A phenylalanine stood at the centre of the site, between an acidic patch on one side and a stretch of leucines and further aromatic rings on the other. It belonged to the target, a hemerythrin HHE cation binding domain-containing protein from Flavobacteriaceae, of which this sequence may be one domain.

Target: MSTTHLKFIEWRDNNGLHKDTLRSLSDLKFMKDELQFLENLVAAHALEVISEASSEKSKEIKQELESHKEILEKLLKELELHSNNLQILMDDEDVPGELEVYKNEHYRLLIEEMNFHSAVKKTKKNIFDMLSEIFKKNKQKKLT

Starting minibinder, 87 residues: MIERLIRELREAARDGDRERALRLLRELWEESKGADGEDKRRVLHAVYSVIIAFGLSFEERAKLMAAFMLEDGEAFEEFMREIEERR

Here is the predicted structure of the unmutated complex.
Amino acid sequence: MSTTHLKFIEWRDNNGLHKDTLRSLSDLKFMKDELQFLENLVAAHALEVISEASSEKSKEIKQELESHKEILEKLLKELELHSNNLQILMDDEDVPGELEVYKNEHYRLLIEEMNFHSAVKKTKKNIFDMLSEIFKKNKQKKLT
Amino acid sequence: MIERLIRELREAARDGDRERALRLLRELWEESKGADGEDKRRVLHAVYSVIIAFGLSFEERAKLMAAFMLEDGEAFEEFMREIEERR
Repeated sequence: MSTTHLKFIEWRDNNGLHKDTLRSLSDLKFMKDELQFLENLVAAHALEVISEASSEKSKEIKQELESHKEILEKLLKELELHSNNLQILMDDEDVPGELEVYKNEHYRLLIEEMNFHSAVKKTKKNIFDMLSEIFKKNKQKKLT
Repeated sequence: MIERLIRELREAARDGDRERALRLLRELWEESKGADGEDKRRVLHAVYSVIIAFGLSFEERAKLMAAFMLEDGEAFEEFMREIEERR
């Protein structure tokens, strides 16, 4: 998500707003699959963390993943409703300011998605950093 | 282009054609940069199919997943070098 999409919302026609929403839905569905793969990766790792200090970090990561899944499902529902509301807006021509309210909601959702994307990226880095440290520690153990 | 690469990658993996699969994996890596969410989703699932088909070690799996999920070129090149040295 780039700030360029945020800057030009006021100039977008209905087709542009629709394309934004479809792109956001596609991106979130990709992130949903990423979260599932990350959960599977952490679960497969569980046997490697026996008796290690990283056990607390692994628990924190699992809690982060569960939180991300909840937020993701909320965002998917909100964006799906937002997409449907555009169709309703286009069919109802008599309410002044309704497009402006729609564009304000569109802006809010894009900011929320941008923040969510950033939070998930941080969790991804934390997971792979943890795994990297475990692999490094295992190699040192073999040398001793 | 991505759809064709994914199809061919899965075929190579199914056939056990390791050299072809690794070549296709590199092409897919380059093509997946800047891809939209729908194509990135298909790429991620195809990568997972390679993990299963070649029985990658947990470390090899983690490096490959890090490469694609973080767009980490160093992780990708390290993975490719290590997997090509393994016979």

That residue, target Phe37, met both helix 3 and helix 4 of the binder. Helix 3 also covered target Phe30 and Asp33, while helix 4 ran along target Phe128 and Phe135. All structures and effects on binding described here were computed, not measured at the bench. Each round made substitutions in the incumbent, the best design up to that point.

## Round 1: E38H/L44Y

E38H/L44Y, in helix 3, was predicted to bind far worse than the starting design. Binder Glu38 had made a backbone hydrogen bond with target Ser26, and binder Leu44 had nestled among target Phe30, Asp33, Glu34 and Phe37. Tyrosine may have been too bulky there, but the variant could not be placed reliably enough to tell.

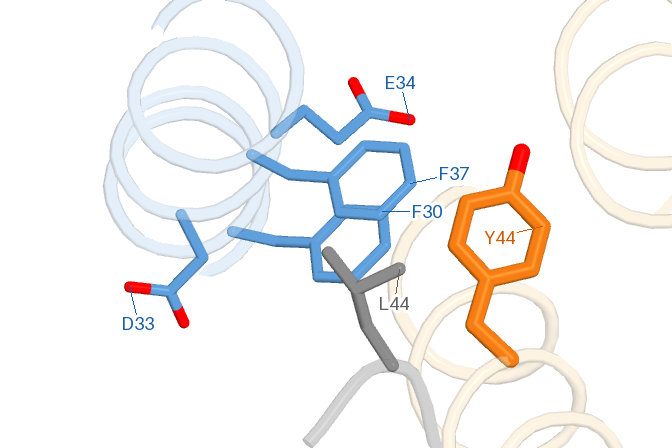
L44Y beside target Phe30, Asp33, Glu34 and Phe37, with the old side chain gray, the new one orange and target residues blue. Only one of the repeated predictions is pictured each time, with dashes for its possible hydrogen bonds; the text goes by what most predictions agree on, which may be fewer bonds.

## Round 2: E59D/R61K

The calculation strongly disfavored E59D/R61K, in helix 4, and found no dependable binding position. Binder Glu59 had lain against target Phe135 and formed a salt bridge with target Lys139, while binder Arg61 had only grazed target Leu41 and Ala44. Both charges were preserved, suggesting that side-chain reach or shape mattered.

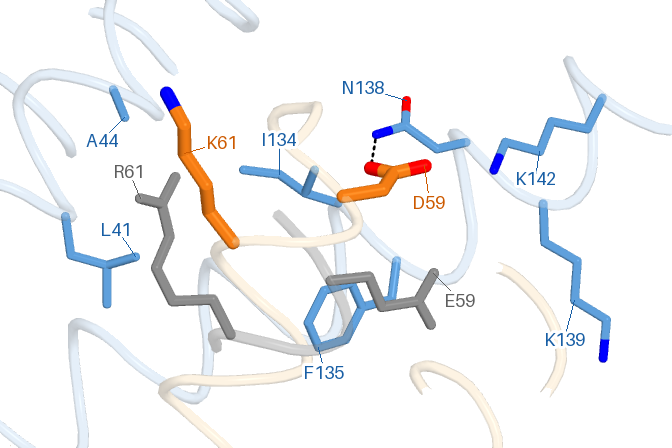
E59D/R61K near target Leu41, Ala44, Phe135 and Lys139.

## Round 3: E38D/L44G

E38D/L44G ranked far worse, and its contacts were uncertain. Aspartate shortened the binder residue beside target Ser26. Glycine removed the side chain spanning target Phe30 and Phe37, and may also have loosened helix 3.

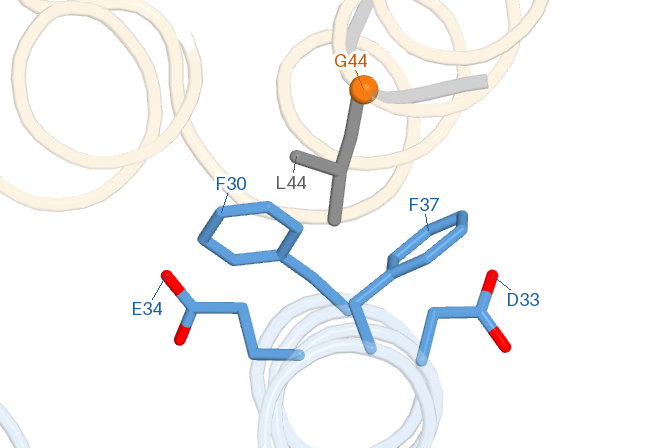
L44G laid onto the incumbent's pose, with target Phe30, Asp33, Glu34 and Phe37.

## Round 4: F58K/E59K

Much weaker binding was predicted for F58K/E59K. Binder Phe58 had contacted target Leu41, Ala44, His45, Leu131 and Phe135. No trustworthy complex emerged, but the old arrangement would have put one lysine on that largely nonpolar patch and the other near target Lys139, trading attraction for repulsion.

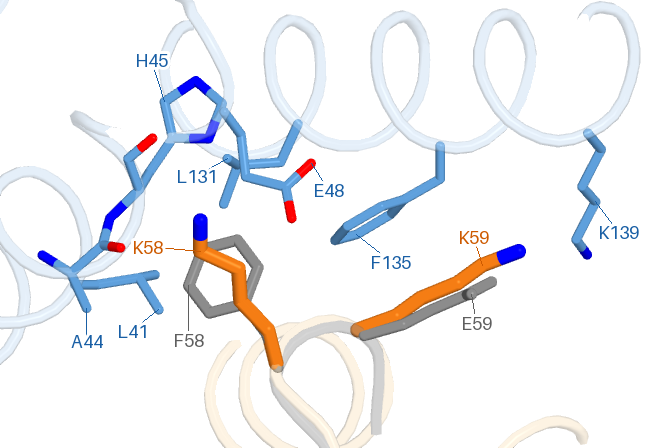
F58K/E59K laid onto the incumbent's pose, with target Leu41, His45, Phe135 and Lys139.

## Round 5: M69Y/L70Y

M69Y/L70Y, in helix 4, was expected to reduce affinity sharply. Binder Met69 had reached target Glu34, Phe37, Leu38 and Phe128, with a backbone hydrogen bond to target Lys124. Binder Leu70 had rested on target Lys124 and Phe128. Two rigid rings may have crowded this corner, though their placement was unresolved.

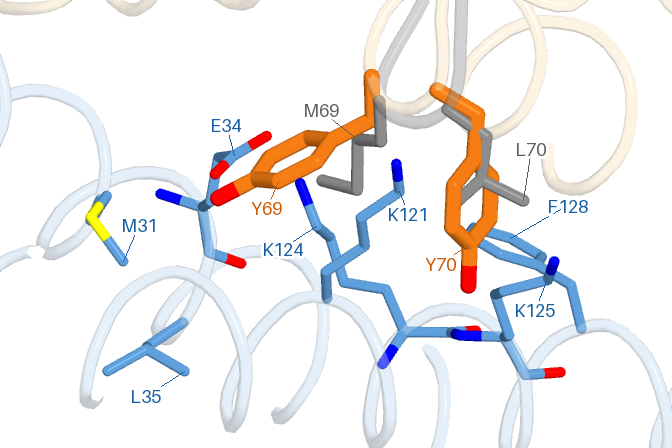
M69Y/L70Y laid onto the incumbent's pose, with target Glu34, Lys124 and Phe128.

## Round 6: Y48F/E59I

With Y48F/E59I, the design ranked far worse and lacked a credible docking position. Binder Tyr48, which had leaned on target Phe37 from helix 3, lost only its hydroxyl. Isoleucine at binder position 59 could not pair with target Lys139, a plausible cost that was not tested separately.

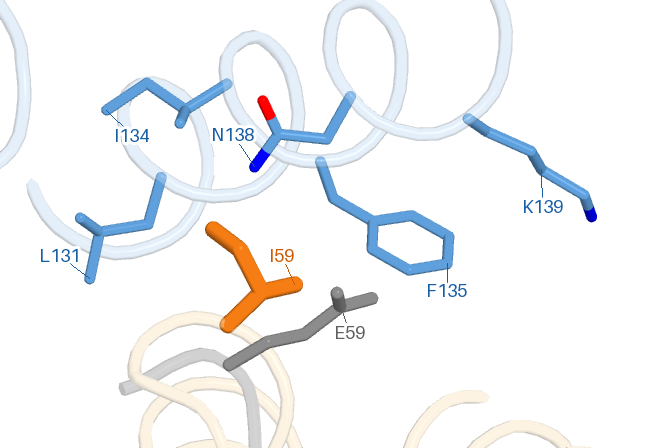
E59I near target Leu131, Phe135 and Lys139.

## Round 7: E38S/L44I

E38S/L44I was predicted to bind much more weakly, with no reliable geometry. Isoleucine kept leucine's size and hydrophobicity, but it branches nearer the backbone and may have fitted target Phe30 and Phe37 less well. Serine also removed a charge beside target Ser26, so the cause remained open.

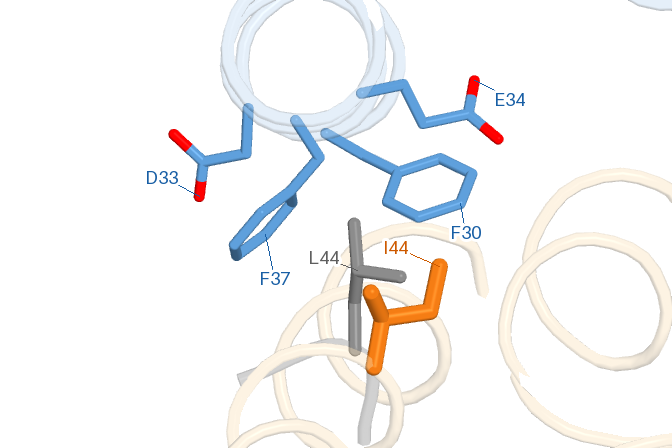
L44I laid onto the incumbent's pose, with target Phe30, Asp33, Glu34 and Phe37.

## Round 8: A62L/M69W

A62L/M69W was heavily disfavored by the calculation. Both helix 4 side chains grew, one where binder Ala62 had touched target Phe135 and the other where binder Met69 had fitted between target Leu38 and Phe128. The new contacts could not be established, and either side chain might have obstructed docking.

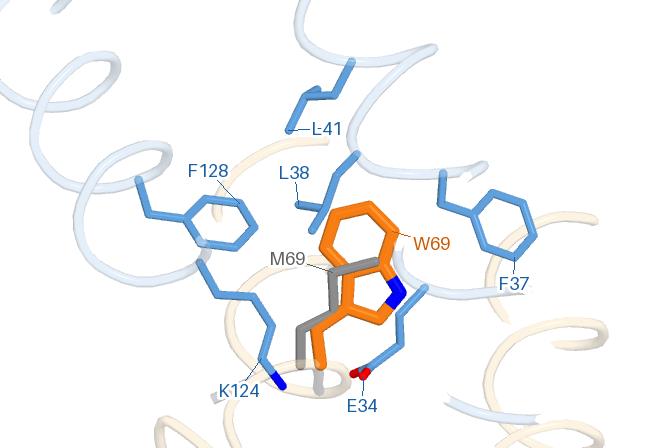
M69W laid onto the incumbent's pose, with target Glu34, Phe37, Leu38 and Phe128.

## Round 9: M69L/L70F

The prediction for M69L/L70F was far worse binding, without a well-defined complex. Both binder positions had contacted target Phe128, and both stayed hydrophobic. Nonpolar character alone therefore seemed insufficient: leucine lacks methionine's reach, and phenylalanine needs more room than leucine.

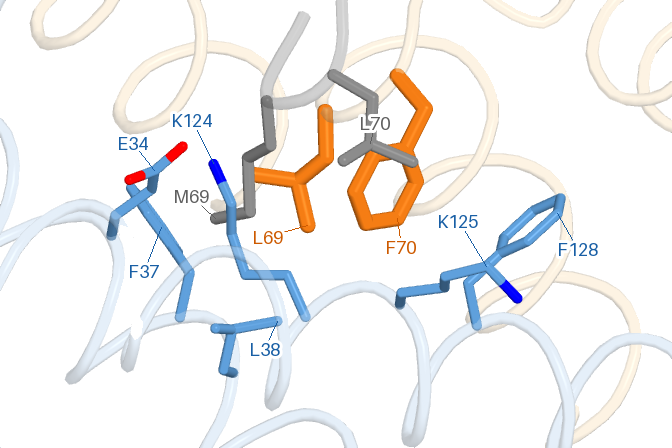
M69L/L70F near target Glu34, Leu38, Lys124 and Phe128.

## Round 10: F58L/E82D

F58L/E82D was predicted to bind better and became the incumbent, carrying both substitutions forward. Binder Leu58 kept the ring's contacts with target His45 and Phe135, gave up target Leu41, Ala44 and Leu131, and added target Glu48. Binder Arg61 now settled against target Leu41. Position 82, in binder helix 5, had no consistent target contact before or after. The smaller leucine may have let helix 4 seat better, although an indirect effect of E82D could not be excluded.

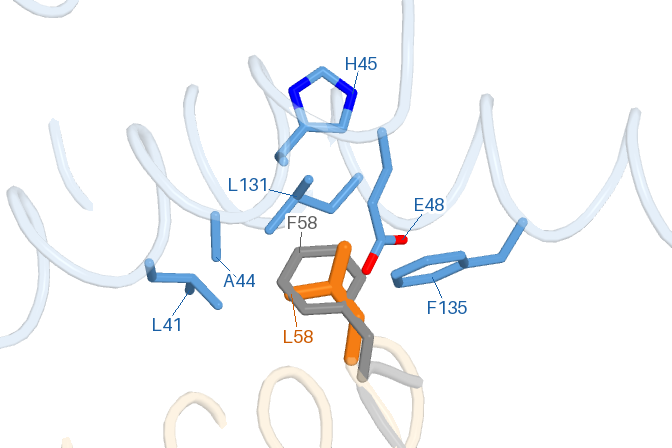
F58L among target Leu41, Ala44, His45, Glu48, Leu131 and Phe135.

## Round 11: G37V/M69Q

Against the new incumbent, G37V/M69Q ranked far worse. In helix 3, binder Gly37 had only brushed target Ser26, Asp27 and Phe30, whereas valine rested on that ring. Binder Gln69 retained target Leu38 but lost target Glu34, Phe128 and the backbone hydrogen bond to Lys124. Binder Glu38 also lost its bond to target Ser26, and binder Leu44 left target Asp33. A polar amide probably replaced methionine poorly, though valine may have shared the blame.

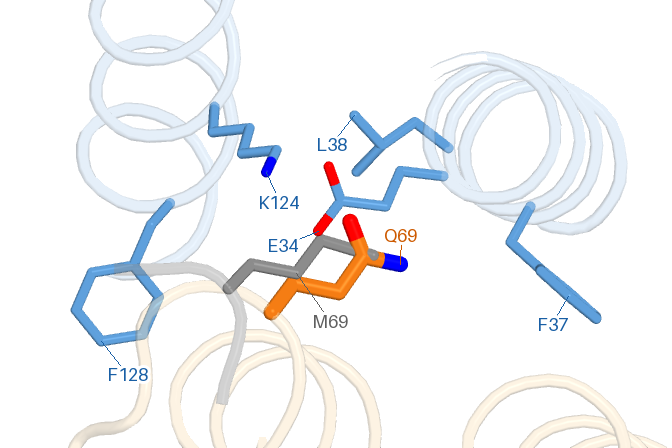
M69Q near target Glu34, Leu38, Lys124 and Phe128.

## Round 12: E38H/M65W

A large reduction in affinity was expected from E38H/M65W. In helix 4, binder Met65 had touched target Phe37, Leu41 and Phe128. Tryptophan kept both rings, left target Leu41, reached target Leu38 and Lys124, and hydrogen-bonded to target Glu34. Binder His38 traded target Ser26 for contact with target Arg23 and a hydrogen bond to target Asp27.

The whole binder shifted. Its Arg41 switched salt-bridge partners from target Asp33 to Asp27, its Lys40 left target Phe30, and its Leu58 and Arg61 gained target Leu41 and Phe37, respectively. The new contacts apparently did not make up for the displacement.

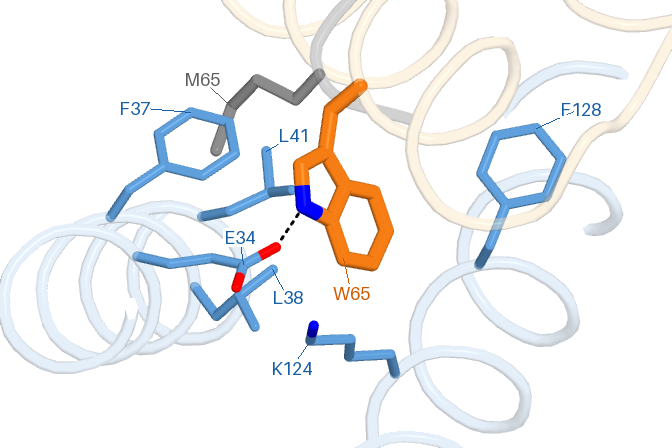
M65W among target Glu34, Phe37, Leu38, Lys124 and Phe128.

## Round 13: E38D/L58R

E38D/L58R was predicted to bind far more weakly and found no convincing placement. Binder Leu58 had contacted target His45, Glu48 and Phe135. Despite the nearby glutamate, a long cation may have suited this patch poorly, echoing round 4. The aspartate beside target Ser26 could also have contributed.

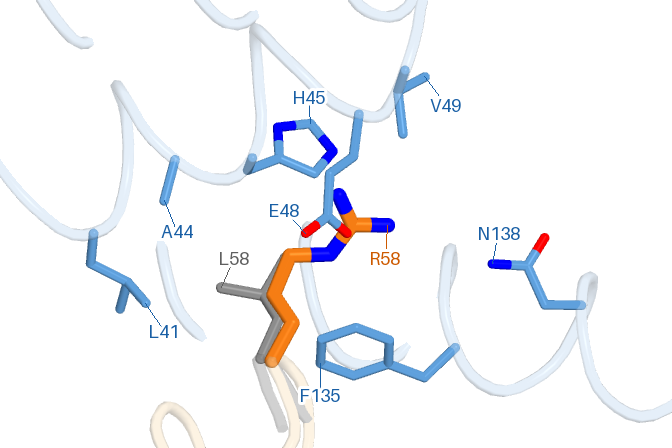
L58R laid onto the incumbent's pose, with target His45, Glu48 and Phe135.

## Round 14: A62K/A66G

The calculation strongly disfavored A62K/A66G, leaving its orientation uncertain. Binder Ala62 and Ala66 had faced target Phe135 and Phe128, respectively. Lysine risked burying a charge among nonpolar groups, while glycine removed a contacting methyl group and may have destabilized helix 4.

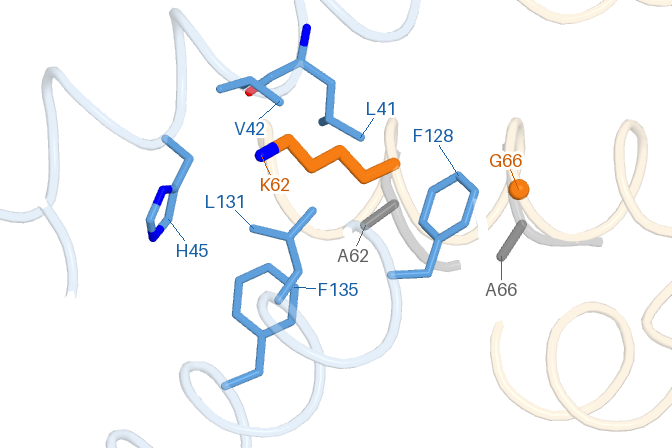
A62K/A66G laid onto the incumbent's pose, with target Leu41, Phe128, Leu131 and Phe135.

## Round 15: R41L/E59D

R41L/E59D ranked far worse, with no dependable interface. From helix 3, binder Arg41 had lain along target Phe30 and formed a salt bridge with target Asp33. Leucine could not supply that charge, and aspartate may have fallen short of target Lys139, putting salt bridges on both helices at risk.

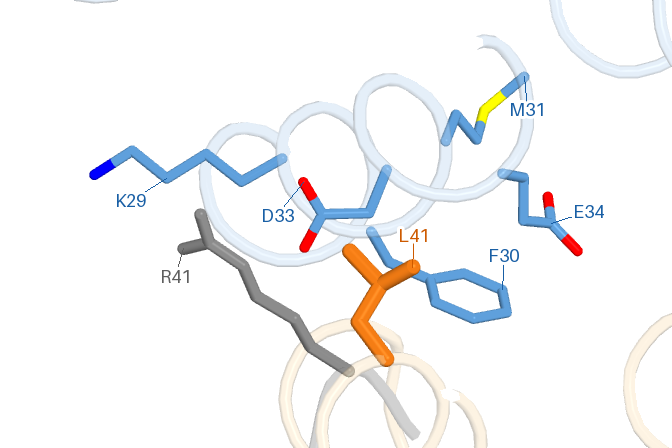
R41L laid onto the incumbent's pose, with target Lys29, Phe30 and Asp33.

## Round 16: E38T/K40D

E38T/K40D was expected to reduce affinity greatly, and its contacts were unresolved. Binder Lys40 had rested on target Phe30, which a short carboxylate would probably cover poorly. Threonine, near target Ser26, branches close to the backbone and may have strained helix 3.

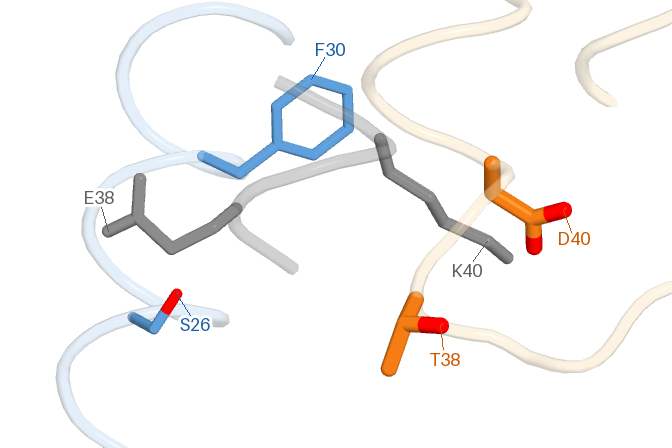
E38T/K40D near target Ser26 and Phe30.

## Round 17: K40Y/A62N

Far worse binding was predicted for K40Y/A62N, which could not be docked with confidence. Tyrosine replaced the flexible lysine on target Phe30, and asparagine replaced the alanine on target Phe135. The amide may have lacked hydrogen-bond partners in those nonpolar surroundings, but the two effects were not separated.

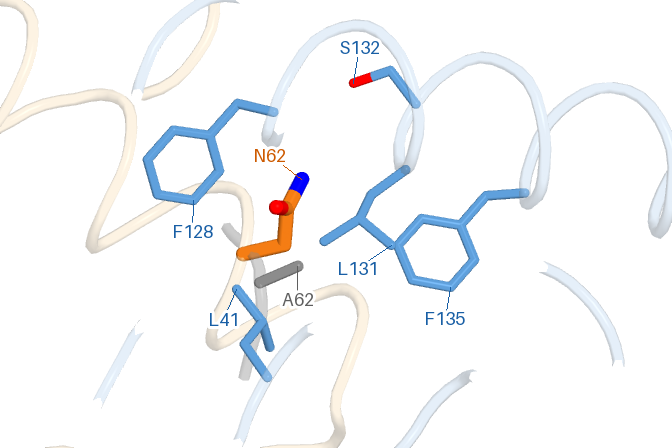
A62N near target Phe128, Leu131, Ser132 and Phe135.

## Round 18: G37S/A62M

G37S/A62M was predicted to bind far more tightly and became the incumbent. Where glycine had skimmed the surface, binder Ser37 sat against target Ser26, Asp27 and Phe30 and hydrogen-bonded to that aspartate. Binder Met62 kept alanine's contact with target Phe135 and extended to target Phe128, Leu131 and Ser132. Meanwhile, binder Glu38 lost its backbone bond with target Ser26, and binder Leu44 no longer touched target Asp33.

Being flexible, unbranched and nonpolar, methionine may have fitted where leucine, lysine and asparagine would not, while serine offered a hydroxyl that valine lacked. Each of these substitutions came paired with another, so the credit could not be divided.

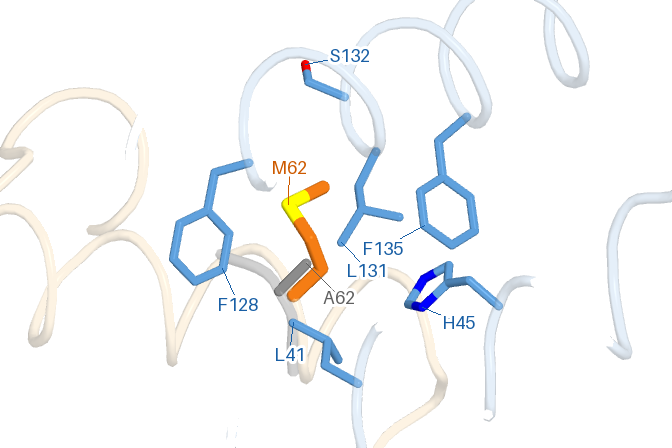
A62M among target Phe128, Leu131, Ser132 and Phe135.

## The resulting design

The best design overall carried G37S/F58L/A62M/E82D and ranked far better than the start, with a confidently predicted interface.

Final sequence: MIERLIRELREAARDGDRERALRLLRELWEESKGADSEDKRRVLHAVYSVIIAFGLSLEERMKLMAAFMLEDGEAFEEFMRDIEERR

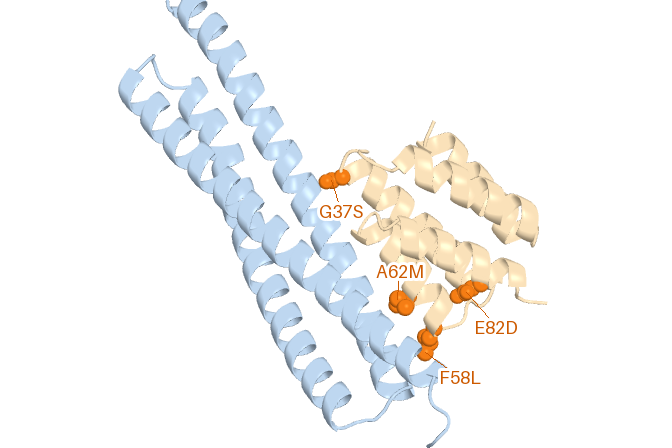
The whole final complex, with the target pale blue, the binder pale orange and the side chains changed by G37S/F58L/A62M/E82D as orange spheres.

## What the predictions favored

The predictions favored two helices covering target Phe30, Phe37, Phe128 and Phe135, with polar partners at the edges. On binder helix 3, this meant a small hydrogen-bond donor at position 37 for target Asp27, long side chains at 40 and 41 over target Phe30, leucine at 44 and tyrosine at 48. Binder Arg41 and His45 supplied a positive charge and a hydrogen bond for target Asp33.

On binder helix 4, the favored pattern was leucine at 58 and 70, flexible methionines at 62, 65 and 69, a small alanine at 66, and glutamate at 59 to reach target Lys139.

Disfavored designs put positive or polar side chains at binder positions 58, 62 or 69, large rings at 44, 65, 69 or 70, or glycine at 44 or 66, or they replaced Lys40, Arg41 or Glu59. Even conservative changes at 44, 59 and 69 accompanied large predicted losses. Because every round changed two residues, these preferences remained inferences from pairs, but together they suggested that side-chain length and shape mattered alongside hydrophobicity and charge.